Reading the interface between an antibody Fv and an InsJ-like helix-turn-helix protein

The surface this binder covers is a mostly helical patch, together with adjoining loops, in the N-terminal part of a bacterial protein, the insertion element IS150 InsJ-like helix-turn-helix domain-containing protein. All structures and effects here are computed, with no binding measurements behind them.

Target: MEESGGRRTRDKEQELARERALVILRVRSGAMTAKQGAQALGVSRKTYYQWEERALKAMALALENRVAGRPCVSTDEEKETLRQRIRELEKKLDLAEKALEVKELLAAYEEFRDRGTKKNRRIGKKR

Starting Fv: VH: EVQLVESGGGLVQPGGSLRLSCAASGFTVSDYRISWVRQAPGKGLEWVASINPGEDDTDYADSVKGRFTISADTSKNTAYLQMNSLRAEDTAVYYCARVREGYNDLELWGQGTLVTVSS VL: DIQMTQSPSSLSASVGDRVTITCRASQDILRRLAWYQQKPGKAPKLLIYSASSLESGVPSRFSGSGSGTDFTLTISSLQPEDFATYYCQQAYLRPYTFGQGTKVEIK

Predicted structure:
Amino acid sequence: MEESGGRRTRDKEQELARERALVILRVRSGAMTAKQGAQALGVSRKTYYQWEERALKAMALALENRVAGRPCVSTDEEKETLRQRIRELEKKLDLAEKALEVKELLAAYEEFRDRGTKKNRRIGKKR
Amino acid sequence: EVQLVESGGGLVQPGGSLRLSCAASGFTVSDYRISWVRQAPGKGLEWVASINPGEDDTDYADSVKGRFTISADTSKNTAYLQMNSLRAEDTAVYYCARVREGYNDLELWGQGTLVTVSS
Amino acid sequence: DIQMTQSPSSLSASVGDRVTITCRASQDILRRLAWYQQKPGKAPKLLIYSASSLESGVPSRFSGSGSGTDFTLTISSLQPEDFATYYCQQAYLRPYTFGQGTKVEIK
């Protein structure tokens, strides 16, 4: 019996979650349709929309200013909790940065291809 | 115990029609996406069509669009590929395969059925 | 459509050799790549899904790596039963295209 089975499961789940986030961002940037997003994730369109809504709510929550609450008083255990949170936020930031880069590249490509197409310009592509 | 079995292959003249069957056992076909993949003699693999029977979702490769129709009969636990206006280049072994939800790989394959389109 | 290009088209190697097959996608497909083995007269068999996840029952000498556009299948120590043709397939967007295949011959 392999002792690392639990770690493999967590690694696979994290990897899948990263892919879901990237696909959702591609859909929201206009690079993919929601139908294509569901295709890429191997799920129903209903499931895709459920995941999209959940992801957007979580992103909004993560981007809120923390004006209403003060940082926790640090102990060694509280410091480890804060470090874990910082690592999570850095991971989310890295994902968001990669998604913006993809959006900019896709927008530039679409503008090259779609010279004169009003529909693509309405999607708000970046250069 | 979980398996797919293709049938319905054979020799047919150009312009003819043929219907392939993909019978599932050990699982319910309407719970999964089923794909058809073909392989011309001595050649590589070519994705042909897929269906998710539970969502009435079908898709086709451009090379067969308008000539082939994929369908499923959930009461018989079977998917079908209706092939019309057959051409010599459609000659191949046709496999059906079950698509893994979430990842889209072809996790389970049948053994294939040969379709020969020749005068 | 997303084009998949495998390299090499064929290779010969000895039992015990480390064998590497590459697959390149014409656009970013994340980790949505599968590897299949096909022996003459048989249906393809899934080896690896999601770029690096080993299918149950597949020997651990098989491994996959890569993401985005460049992917690799590695056989760490080639065995006589590994004589076969190997295909990659993108599992990102329909049509789910395959690479042209790599034939592995054992000397």

H: and L: mark the binder's heavy and light chains, numbered sequentially rather than by an antibody scheme. Residues without a prefix belong to the target. Each round edits the current lead, initially the starting Fv, and is compared with it.

Round 1 is H:G102->Y + H:E107->D + L:R31->S. In CDR-H3, H:G102 makes a backbone hydrogen bond with G42, and H:E107 has no steady contact. In CDR-L1, L:R31 salt-bridges to E15 and lies against E19. Against the starting Fv, the prediction is stronger binding, and all three edits carry forward. H:Y102 keeps the backbone bond and adds packing on V43, W51 and R122, while L:S31 gives up E15 and hydrogen-bonds to E19. The pose shifts, costing L:R32 its salt bridge to E19. A ring covering hydrophobic surface that glycine left bare is a plausible source of the gain.

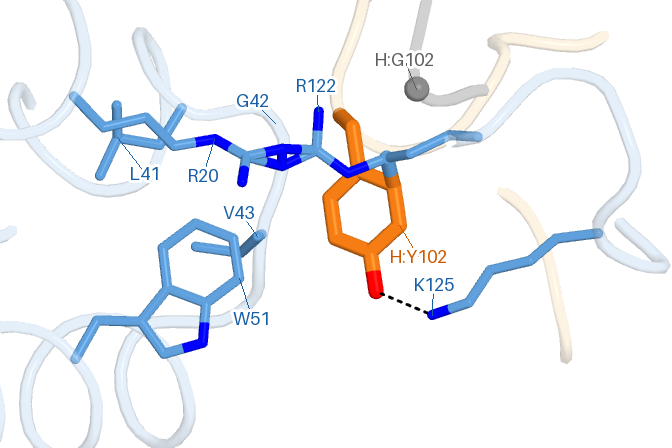
H:G102->Y near R20, L41, G42, V43, W51, R122 and K125, with the old side chain gray, the new one orange and target residues blue. These views use one predicted model apiece and draw its polar contacts as dashes; the text follows the consensus of the predictions, so the two can differ.

Round 2 is H:R98->Q + L:Y49->V + L:Y92->D. H:R98 has no steady contact, and framework residue L:Y49 rests on I123. L:Y92, in CDR-L3, hydrogen-bonds to R26, packs on M32 and A40, and pairs backbones with A40. The variant shows greatly reduced predicted binding and cannot be placed reliably on the target. Aspartate might suit R26, but it cannot replace a ring over nonpolar surface. That is one likely cost, though the other edits may contribute.

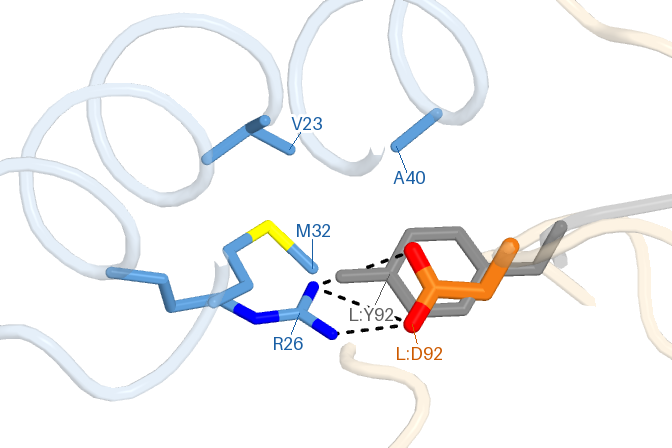
L:Y92->D with V23, R26, M32 and A40.

Round 3 is H:D31->E + L:R32->W. H:D31, in CDR-H1, makes no lasting contact, while L:R32 hydrogen-bonds to the A40 backbone. Affinity is estimated to be close to that of the current lead, which stays. In a shifted pose, the tryptophan keeps that bond and packs on E19, V23, A40 and L41, and L:L30 reaches L22 and R26. H:E31 remains unengaged. The extra packing brings no clear benefit, and the contacts don't say why.

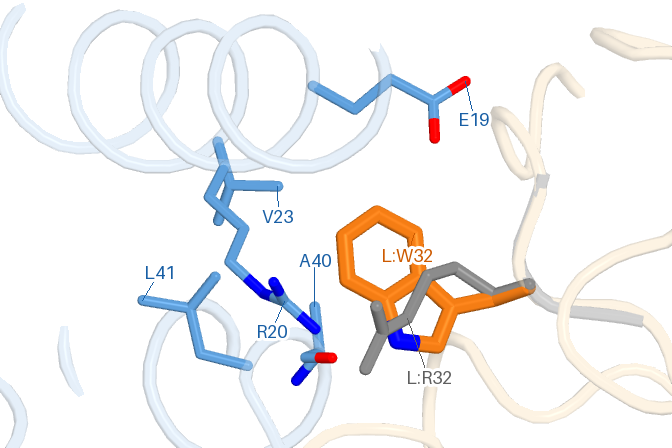
L:R32->W with E19, R20, V23, A40 and L41, the old binder overlaid on the new pose.

Round 4 is H:E55->R + L:L30->I + L:L93->K. H:E55, in CDR-H2, sits against S44, L:L30 against E19, and L:L93 against M32 and Q36. With these edits, predicted affinity falls sharply, and no trustworthy pose emerges. Adding positive charge against an already basic target may hurt, as may replacing a leucine that covers methionine, but the effects cannot be separated.

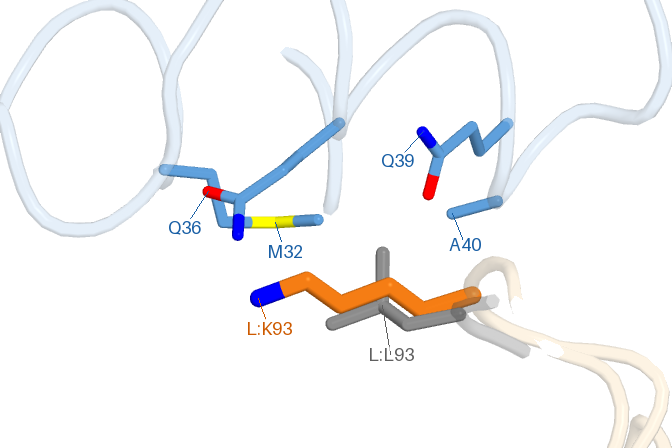
L:L93->K with M32, Q36, Q39 and A40, the variant overlaid on the earlier pose.

Round 5 is H:E101->N + L:Y96->F. H:E101 only brushes G42 and R122, and L:Y96 grazes Q39. Versus the current lead, the modelled binding is equivalent, so neither edit is kept. Both replacements stay marginal, near G42 and Q39 respectively. As the pose shifts, L:L30 meets L22 and L:R32 regains its E19 salt bridge. Neither the carboxylate nor the hydroxyl seems essential here.

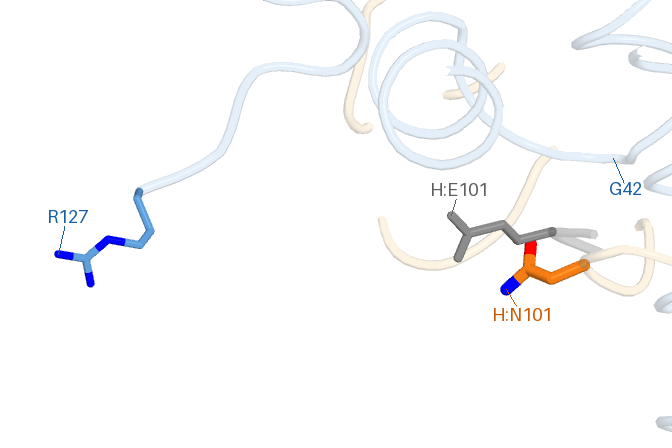
H:E101->N with G42 and R127.

Round 6 is H:R98->Q + L:D28->F + L:Y92->E. H:R98 is not a steady contact, L:D28 salt-bridges to R26, and L:Y92 links R26, M32 and A40. This variant shows much poorer predicted binding, with no dependable pose. It removes both side chains that bond to R26, and glutamate apparently cannot compensate. Round 2 also paired an acid at L:92 with H:R98->Q, so either change could underlie both results.

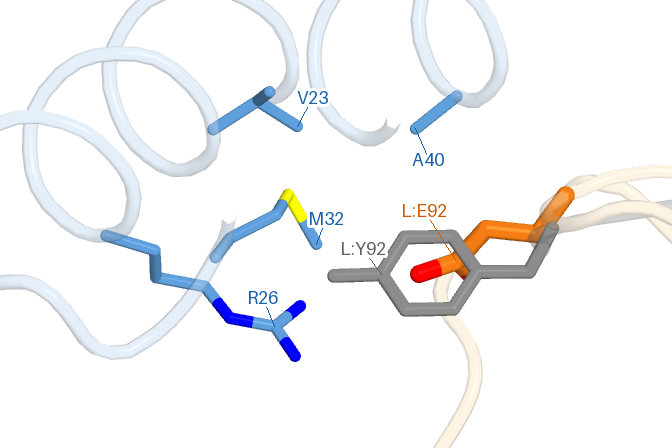
L:Y92->E with V23, R26, M32 and A40.

Round 7 is H:R98->N + H:Y102->H + L:L93->S. H:R98 holds nothing on the target, H:Y102 covers V43, W51 and R122, and L:L93 covers M32 and Q36. Estimated affinity is lower than the current lead's. Histidine keeps G42 and W51 and hydrogen-bonds to R20, but loses V43 and R122, and the serine has no steady partner. The pose shifts, adding contacts elsewhere but breaking the backbone bonds from L:Y92 to A40 and L:R94 to Q39. Smaller side chains probably cover these patches less well.

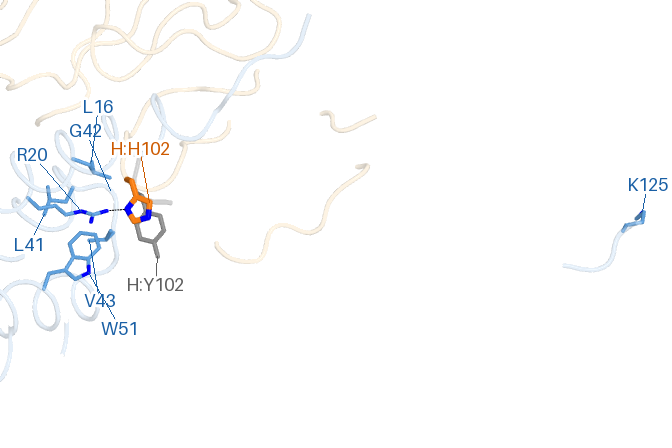
H:Y102->H with L16, R20, L41, G42, V43, W51 and K125.

Round 8 is L:S50->T + L:R94->T. L:S50, in CDR-L2, has no stable contact, while L:R94 lies on Q39 and bonds to it through the backbone. With this pair, predicted affinity rises, and the variant becomes the current lead. L:T50 makes a backbone hydrogen bond to K12 and packs on L16, plausibly helped by its extra methyl group. L:T94 hydrogen-bonds to Q39, as does H:D59 in the shifted pose. L:R32 trades its A40 bond for the E19 salt bridge.

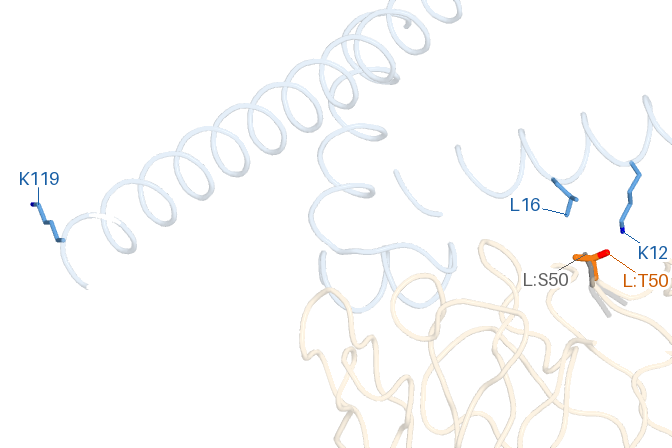
L:S50->T with K12, L16 and K119.

Round 9 is H:E55->S + L:L93->T + L:T94->W. The outgoing residues touch S44, the M32 and Q36 pair, and Q39, respectively. Against the current lead, the prediction is weaker binding. H:S55 loses S44, L:T93 only skims M32, Q36 and Q39, and L:W94 makes a backbone bond to Q39 without steady ring packing. The shorter side chains likely give up contact that the tryptophan does not replace.

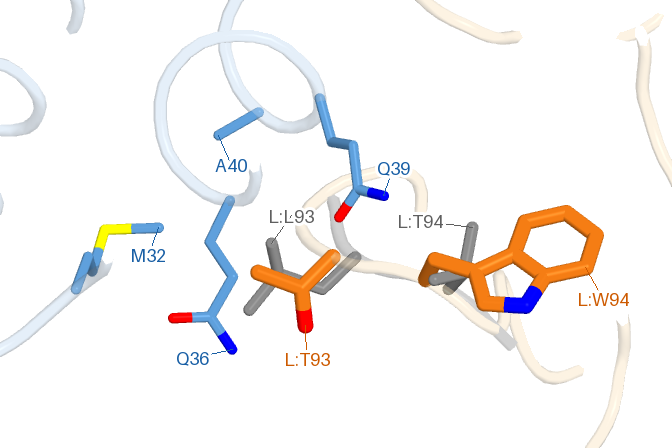
L:L93->T + L:T94->W with M32, Q36, Q39 and A40.

Round 10 is H:Y103->D + L:T94->R + L:Y96->T. H:Y103 packs on L16, L:T94 hydrogen-bonds to Q39, and L:Y96 scarcely reaches Q39. The variant shows improved predicted binding, and all three edits carry forward. The restored L:R94 again packs on Q39 and makes its backbone bond, while H:D103 and L:T96 have no steady partners. The pose shifts, H:D59 loses Q39, L:L93 loses M32, and L:R32 moves close to the like-charged R20. These contacts hardly explain the gain, though an added acid may suit the basic target at longer range.

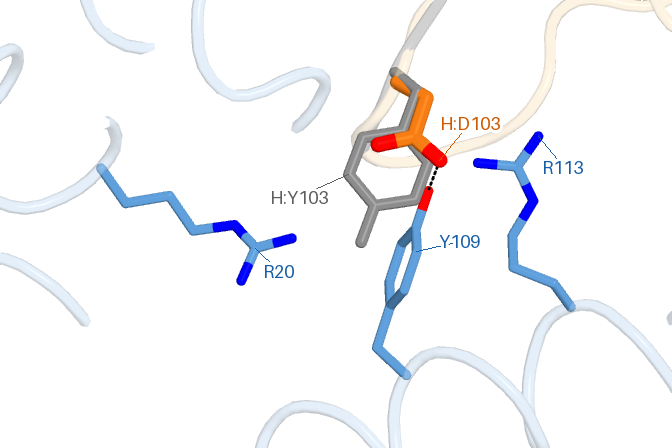
H:Y103->D with R20, Y109 and R113, the old binder overlaid on the new pose.

Round 11 is H:D31->E + H:V99->D + L:S31->N. H:D31 now grazes K119, H:V99 has no steady contact, and L:S31 hydrogen-bonds to E19, including through its backbone. Affinity is estimated to be far below the current lead's. The binder adopts a different pose, in which none of the new residues holds the target. H:D31->E was tolerated in round 3, so suspicion falls on disturbing the E19 bonds or on putting a charge at the base of CDR-H3.

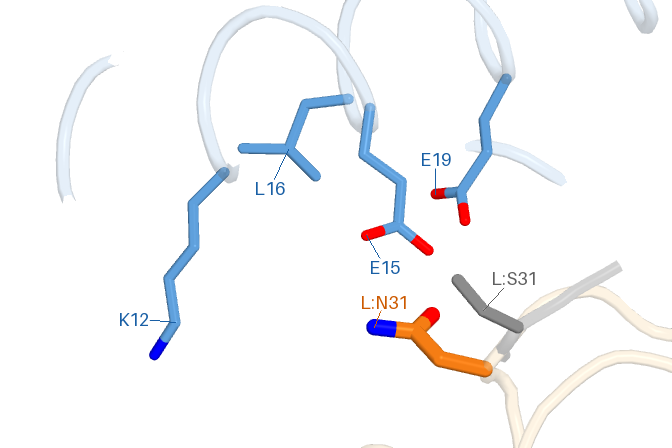
L:S31->N with K12, E15, L16 and E19.

Round 12 is H:D59->Q + H:E101->I + H:D103->F. H:D59 lightly touches K35, H:E101 lightly touches G42, and H:D103 has no fixed partner. With these edits, predicted affinity falls. Phenylalanine restores packing on L16, and the shifted pose relieves the approach of L:R32 to R20, while H:Q59 and H:I101 stay marginal. Since those local changes look favorable, removing three acids opposite a basic target is a likelier explanation.

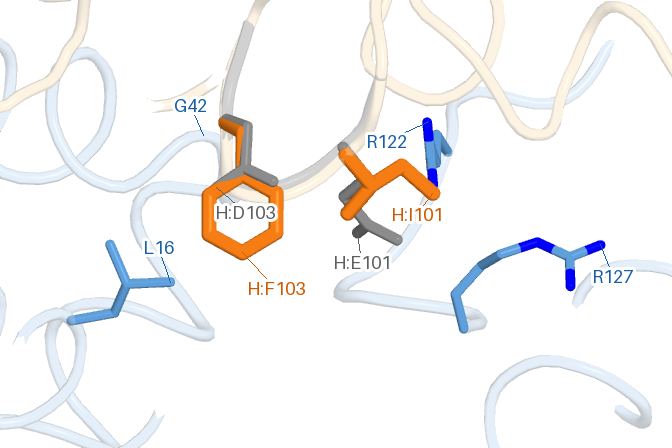
H:E101->I + H:D103->F with L16, G42, R122 and R127, the old binder overlaid on the new pose.

Round 13 is L:D28->E + L:S31->T + L:R94->K. The existing residues engage R26, E19 and Q39, respectively. Versus the current lead, modelled binding is weaker. L:E28 keeps the salt bridge, and L:T31 keeps the E19 bonds and adds packing. L:K94 still lies on Q39 but loses the backbone bond as the pose shifts. That loss may matter, suggesting that even conservative swaps can disturb the fit.

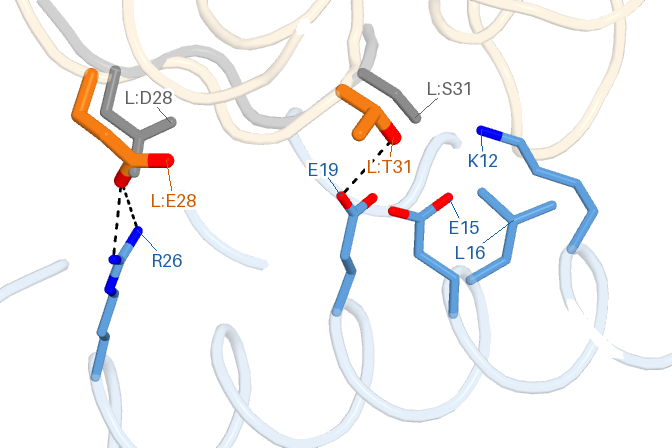
L:S31->T + L:D28->E with K12, E15, L16, E19 and R26.

Round 14 is H:D31->I + H:G54->A + H:D59->Q. The aspartates only brush K119 and K35, and H:G54, in CDR-H2, makes no steady contact. The variant shows reduced predicted binding. The pose shifts, H:I31 and H:A54 find no partners, and H:Q59 just reaches Q39. Direct contacts explain little, but lost negative charge or lost glycine flexibility could be responsible.

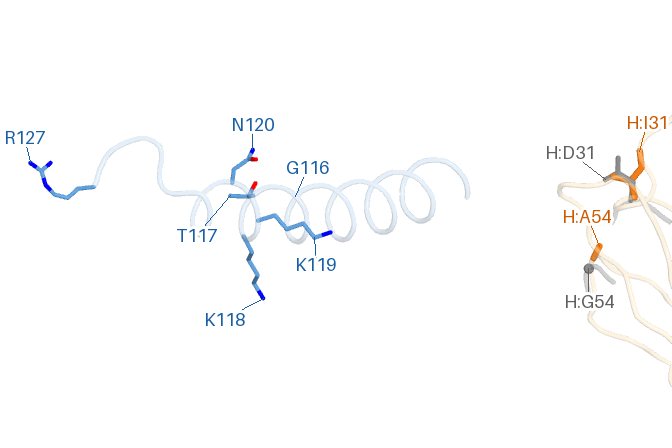
H:D31->I + H:G54->A with G116, T117, K118, K119, N120 and R127.

Round 15 is H:Y32->R + H:G54->P + L:L30->F. H:Y32 hydrogen-bonds to the G116 backbone, H:G54 has no lasting contact, and L:L30 rests on E19. Estimated affinity is much lower than the current lead's. L:F30 spreads over E19, L22, V23 and R26, but H:R32 loses G116, H:P54 engages nothing, and H:E55 leaves S44 in the shifted pose. Proline may distort CDR-H2, and the heavy-chain losses may outweigh any benefit from the ring.

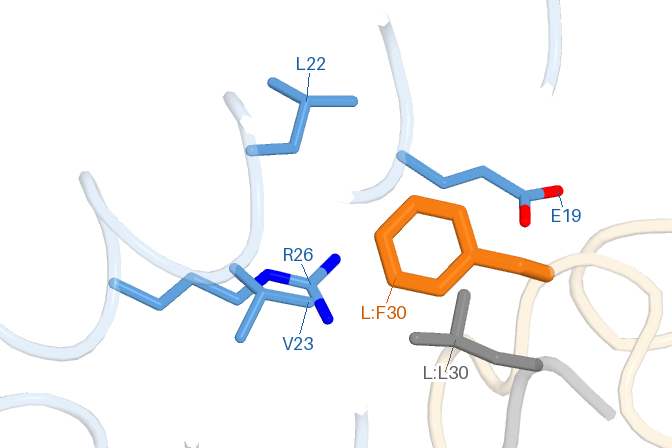
L:L30->F with E19, L22, V23 and R26.

The best design overall comes from round 10 and carries H:G102->Y + H:Y103->D + H:E107->D + L:R31->S + L:S50->T + L:Y96->T. It is predicted to bind far better than the starting Fv, with a confidently modelled interface.

Final Fv: VH: EVQLVESGGGLVQPGGSLRLSCAASGFTVSDYRISWVRQAPGKGLEWVASINPGEDDTDYADSVKGRFTISADTSKNTAYLQMNSLRAEDTAVYYCARVREYDNDLDLWGQGTLVTVSS VL: DIQMTQSPSSLSASVGDRVTITCRASQDILSRLAWYQQKPGKAPKLLIYTASSLESGVPSRFSGSGSGTDFTLTISSLQPEDFATYYCQQAYLRPTTFGQGTKVEIK

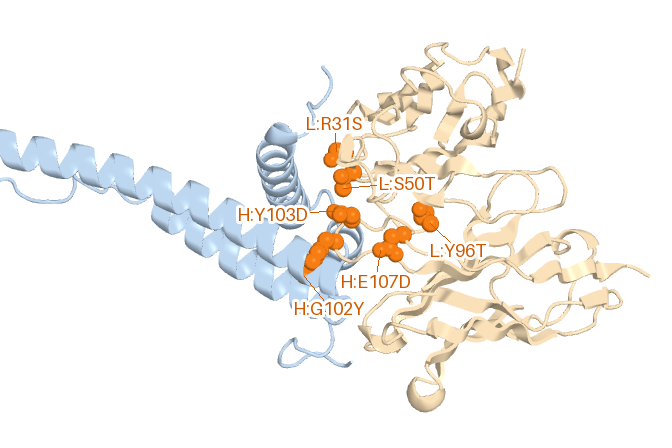
The final complex, target pale blue and binder pale orange, with side chains that differ from the start shown as orange spheres.

Since edits always came in groups, advice on single positions is inference. The predictions favor tyrosine at H:102, covering V43 and W51 while its backbone pairs with G42, and tyrosine at L:92, linking R26, M32 and A40. Along the first helix, they favor aspartate at L:28 for R26, serine at L:31 and arginine at L:32 for E19, and threonine at L:50 for K12 and L16, with L:S52 also bonding to K12. Around Q36 and Q39, they favor leucine at L:93, arginine at L:94 and asparagine at H:104. At the edges, H:E55 holds S44 and H:Y32 holds G116.

The changes to avoid are those found in variants predicted to be weaker: an acid at L:92, a smaller or charged residue at L:93, replacements for H:G54, H:E55 or H:R98, and stripping several acids from the heavy chain. Extra aromatic packing at L:30, L:32 or H:103 brings no predicted gain in the combinations tried, so keeping the existing hydrogen bonds and charge balance looks more useful than simply adding bulk.